The target was Protein S100.

Target sequence: TITDPGSESRASDSSYNSLADCTEAKVSSPTETERCIESLIAVFQKHAGRDGNNSKLSKAEFLIFMNTELGAFTKNQKDPGVLDRMMKKLDLNSDGQLDFQEFLNLIGGLAIACHESFVKSASSQK

Starting nanobody, numbered sequentially along the chain: ELQLVESGGGLVQAGGSLTVSCAASGFFDLIDDLGWSRQAPGKERELVAYIDFLGIPSYEDTVKGRFTISRDNAKNTLYLQMNSLKPEDTAMYYCARYEYLGGYREYWGQGTQVTVSG

All structures and binding effects described here were computed, not measured.

The first variant combined Asp29Asn in CDR1 with Tyr50Thr in CDR2 and ranked far worse than the starting design. Binder Asp29 had formed a salt bridge with target Lys89, and Tyr50 had rested against target Lys120. Losing the charge, the ring or both may have been responsible, but the variant could not be placed reliably on the target.

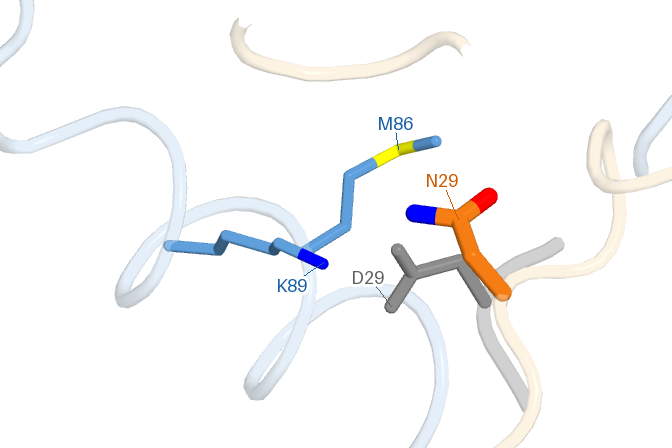
Asp29Asn, overlaid on the earlier pose near target Met86 and Lys89, with the old side chain gray, the new one orange and target residues blue. Throughout, dashed lines are the polar contacts of just the one model drawn; only those that persist from model to model count as bonds in the text.

Ile31Leu with Phe53Leu ranked worse than the starting design. Binder Ile31 had contacted target Met86, Gly109 and Leu110, while Phe53 had covered target Phe73, Leu110, Ala113 and Cys114. Both positions stayed hydrophobic, suggesting that shape or size mattered, although the new binding geometry was uncertain.

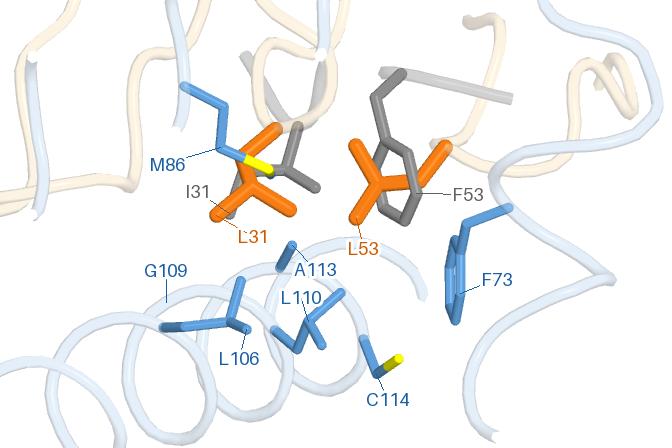
Ile31Leu and Phe53Leu, with target Phe73, Met86, Gly109, Leu110, Ala113 and Cys114.

Tyr104Arg, alone in CDR3, was predicted to be advantageous and became the running best. The tyrosine had made no consistent contact, whereas the arginine formed a salt bridge with target Glu116. A long, positive side chain reaching this acidic helix residue probably explained the gain.

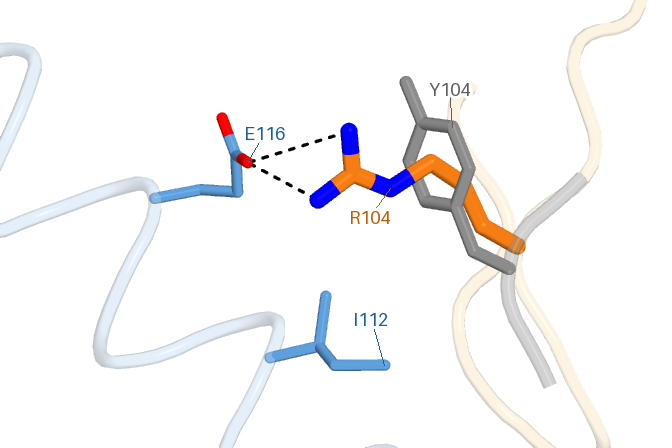
Tyr104Arg, with target Ile112 and Glu116.

Leu54Arg and Pro57Arg in CDR2 were predicted to be tolerated, ranking about level with the running best, and were not kept. Binder Arg54 retained the leucine's contact with target Phe73 and added Cys114, plausibly through its aliphatic stem. Position 57 had no stable partner before or after.

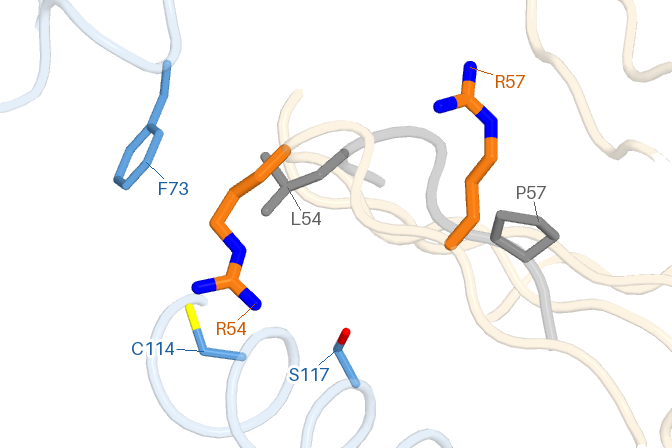
Leu54Arg and Pro57Arg, with target Phe73, Cys114 and Ser117.

Phe53Val on its own ranked worse than the running best. Valine still touched target Phe73 and Ala113 but no longer reached Leu110 or Cys114, and binder Leu101 lost target Met86. New contacts from binder Tyr50 to target Ser117 and binder Leu54 to target Ala72 did not compensate. The small, branched side chain apparently underfilled this hydrophobic patch.

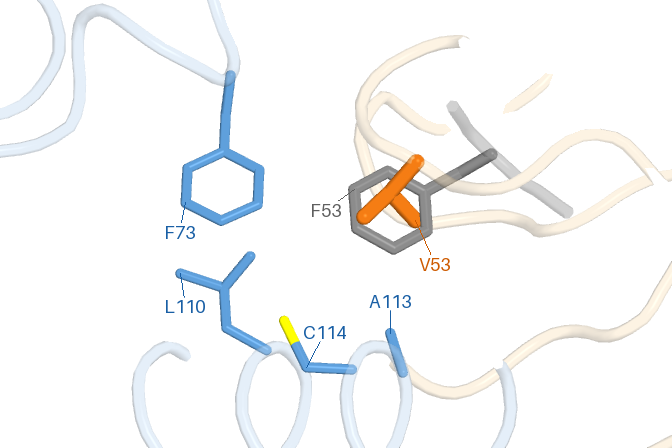
Phe53Val, with target Phe73, Leu110, Ala113 and Cys114.

The variant carrying Ile31Phe and Ser58Thr ranked better, and both substitutions were carried forward. In the running best, binder Ile31 had touched target Gly109 and Leu110; phenylalanine kept these and also reached Met86 and Leu106. Binder Thr58 only grazed target Lys120, as serine had, along with Ser121 and Ser124. Fuller packing between the target helices seemed the likelier cause, though neither substitution was tested alone.

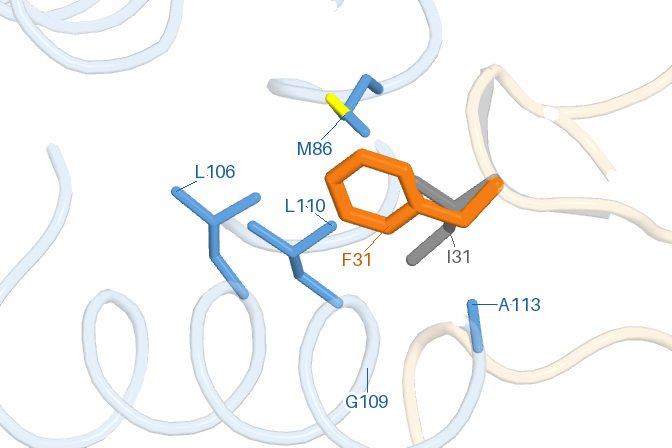
Ile31Phe, with target Met86, Leu106, Gly109 and Leu110.

Phe27Tyr and Asp33Thr, both in CDR1, were predicted to be damaging and were dropped. Tyrosine lay against target Arg85 as phenylalanine had. Binder position 33 gave up its faint contacts with target Ala113, Glu116 and Ser117, and framework Leu47 lost target Lys120. These modest changes did not clearly explain the result.

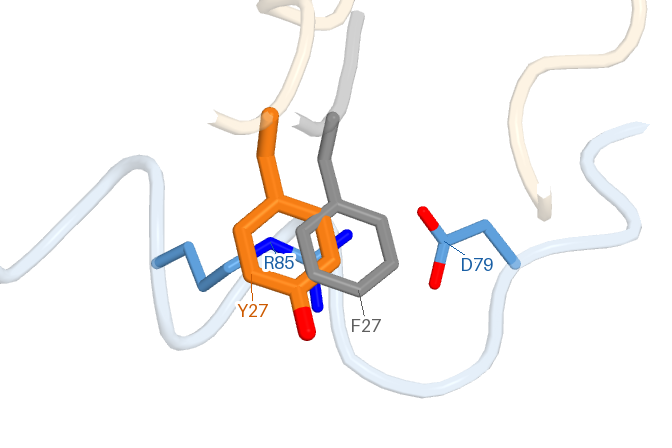
Phe27Tyr, with target Asp79 and Arg85.

Pairing Phe27Glu with Glu99Asp gave a variant that ranked far worse than the running best. Binder Glu27 gained a salt bridge with target Arg85 but also sat near the negatively charged target Asp79. In CDR3, Asp99 preserved the bridge to target Lys89, while Leu101 lost target Leu90. Repulsion, loss of the aromatic ring or disturbed CDR3 packing may have outweighed the new charge pair.

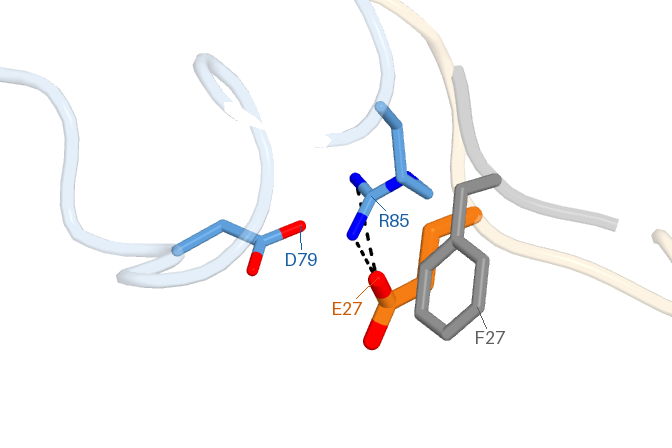
Phe27Glu, with target Asp79 and Arg85.

Tyr50Trp with Gly102Leu was predicted to be advantageous, making a new running best. The larger ring at binder position 50 kept target Lys120 and extended to Glu116 and Ser117. In CDR3, glycine had only brushed target Asn105, whereas leucine packed against both Asn105 and Lys89. Either substitution, or both, could have helped by covering more helical surface.

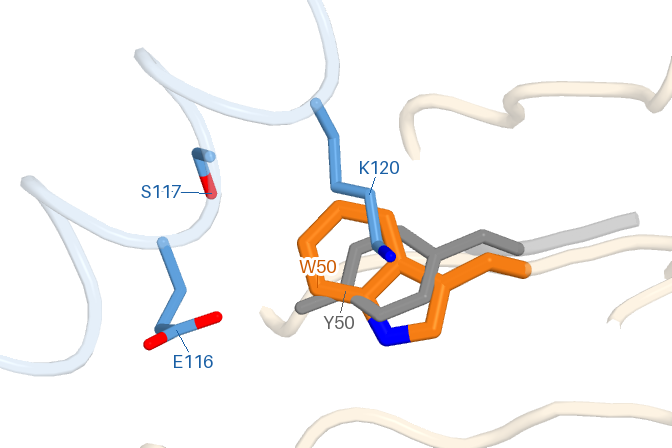
Tyr50Trp, with target Glu116, Ser117 and Lys120.

The CDR3 substitutions Tyr100Lys and Arg104His together ranked far worse. Binder Tyr100 had lain across target Gly109, Ile112, Ala113 and Glu116, and Arg104 had paired with that same glutamate. No dependable pose emerged for the variant. Lysine was probably a poor match for this mostly nonpolar stretch, and the shorter, largely neutral histidine was unlikely to keep the salt bridge.

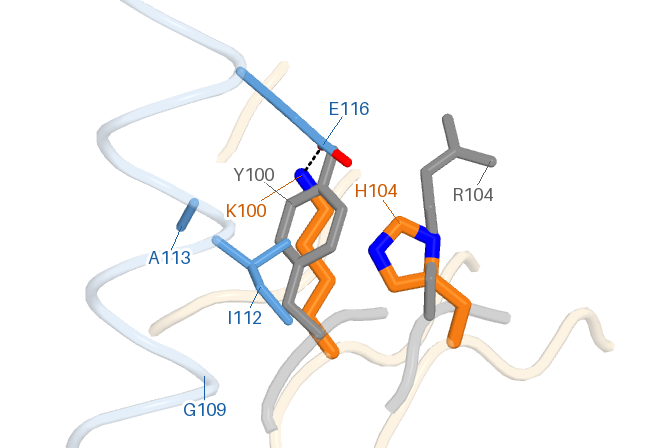
Tyr100Lys and Arg104His, with target Gly109, Ile112, Ala113 and Glu116.

Asp29Trp with Phe53Ile was predicted to be severely damaging. It removed both the binder's acidic CDR1 partner for target Lys89 and the ring that had spanned target Phe73, Leu110, Ala113 and Cys114. The modelled complex was too uncertain to assign new contacts, but the result agreed with earlier variants lacking either feature.

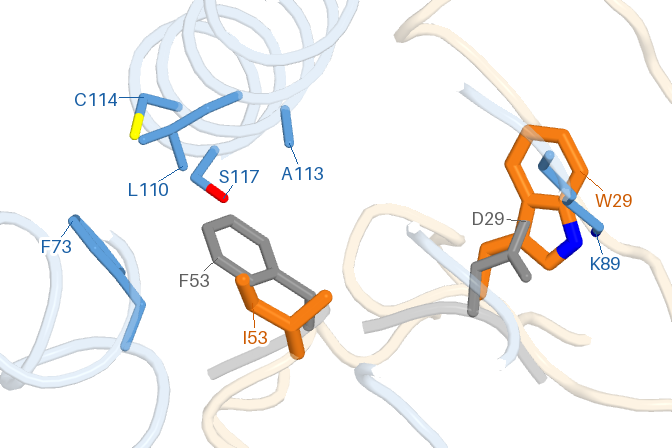
Phe53Ile and Asp29Trp, overlaid on the earlier pose, with target Phe73, Lys89, Leu110, Ala113 and Cys114.

Thr58Ser and Leu102Gly restored two starting residues and ranked worse, so the running best kept Thr58 and Leu102. Position 58 made only glancing contacts with either side chain. Glycine at binder position 102 lost the packing against target Lys89 and scarcely reached Asn105. This suggested that the leucine was useful, without separating its effect from that of the threonine.

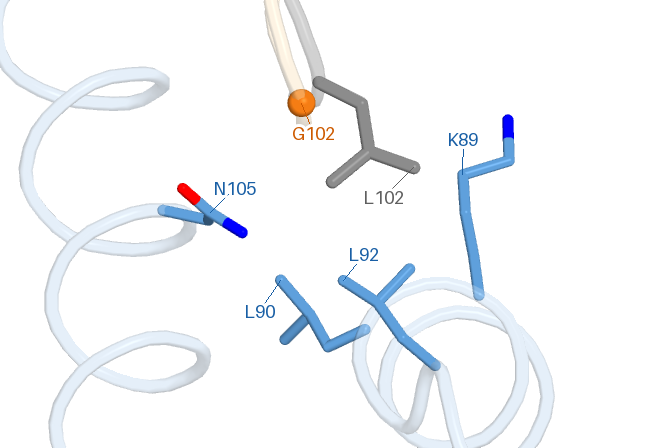
Leu102Gly, with target Lys89, Leu90, Leu92 and Asn105.

With Phe28Tyr and Leu101Val, the design ranked far worse than the running best. Binder Leu101 had nestled among target Met86, Lys89, Leu90 and Leu106, but valine touched only Gly109. Binder Tyr28 leaned on target Arg85, where phenylalanine had skimmed Asp79 and Val82. Elsewhere in the binder, Asp29, Leu30 and Leu102 gained contacts while Phe31 and Trp50 lost some. Shortening a hydrophobic anchor may have shifted the interface, although Tyr28 could have contributed.

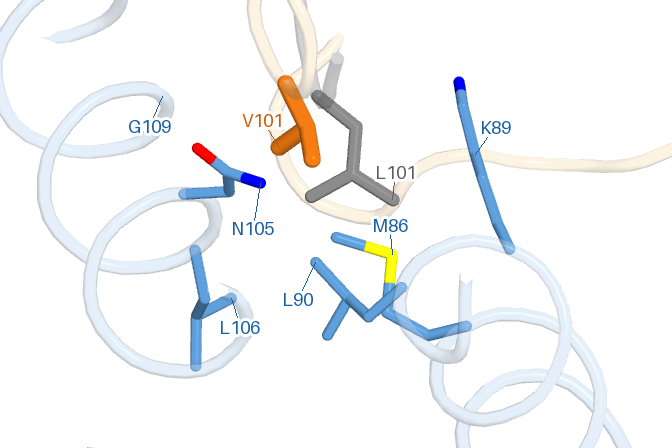
Leu101Val, with target Met86, Lys89, Leu90, Leu106 and Gly109.

Asp29Glu combined with Arg97Val ranked better and became the running best. The longer binder Glu29 formed salt bridges with both target Arg85 and Lys89, where aspartate had reached only Lys89. In CDR3, Val97 made no lasting contact but removed a positive charge from beside that lysine. Binder Arg104 added packing against target Glu116, while Trp50 lost target Glu116 and Ser117, and Glu99 lost its bridge to target Lys89. Better charge matching, from either substitution or both, plausibly outweighed those losses.

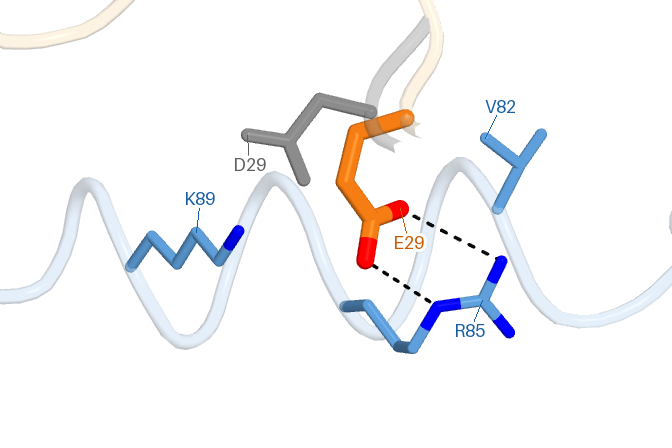
Asp29Glu, with target Val82, Arg85 and Lys89.

Phe27Glu with Tyr100Thr was predicted to be strongly damaging and was not kept. Binder Glu27 still lay against target Arg85, this time without a salt bridge. Binder Thr100 kept target Ile112 and touched Gly109, hydrogen bonding to its backbone, but lost Ala113 and Glu116. The hydrogen bond apparently could not make up for removing the two aromatic rings.

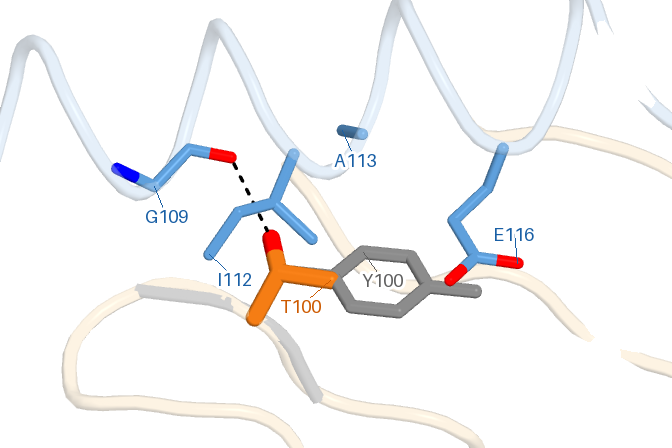
Tyr100Thr, with target Gly109, Ile112, Ala113 and Glu116.

The best design overall carried Asp29Glu, Ile31Phe, Tyr50Trp, Ser58Thr, Arg97Val, Gly102Leu and Tyr104Arg. It ranked far better than the starting nanobody, and its interface was predicted with confidence.

Final sequence: ELQLVESGGGLVQAGGSLTVSCAASGFFELFDDLGWSRQAPGKERELVAWIDFLGIPTYEDTVKGRFTISRDNAKNTLYLQMNSLKPEDTAMYYCAVYEYLLGRREYWGQGTQVTVSG

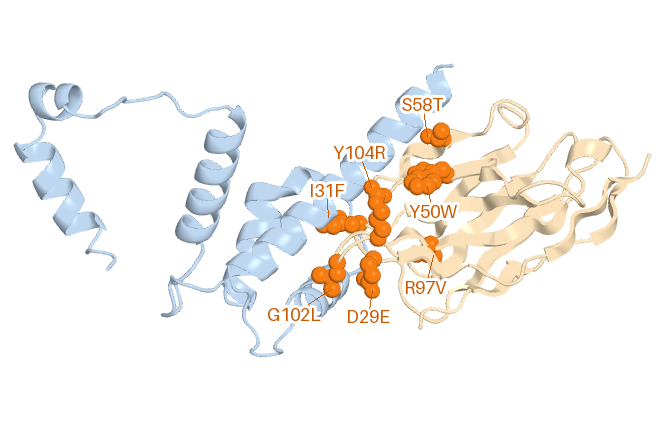
The final complex, with the target pale blue, the binder pale orange and side chains that differ from the start as orange spheres.

The predictions favored large hydrophobic side chains against the target's helices: binder Phe53 on target Phe73, Leu110, Ala113 and Cys114; binder Phe31 and Leu101 around target Met86 and Leu106; and binder Tyr100 across target Ile112, Ala113 and Glu116. Around this core, the best design placed Phe27 against target Arg85, Trp50 against target Lys120 and Leu102 against target Lys89 and Asn105. The favored charges were an arginine at binder position 104 for target Glu116 and an acid at position 29 for target Arg85 and Lys89, with glutamate there doing best alongside a neutral residue at 97. Binder positions 54 and 57 accepted arginine without predicted benefit.

The predictions argued against shrinking binder Phe53, Tyr100 or Leu101, replacing Phe27 with glutamate, or removing the acid at position 29. Only Tyr104Arg and Phe53Val were tested alone, so the other preferences rested on paired substitutions. Across those pairs, the predictions favored keeping the hydrophobic packing intact over trading it for a new salt bridge or hydrogen bond.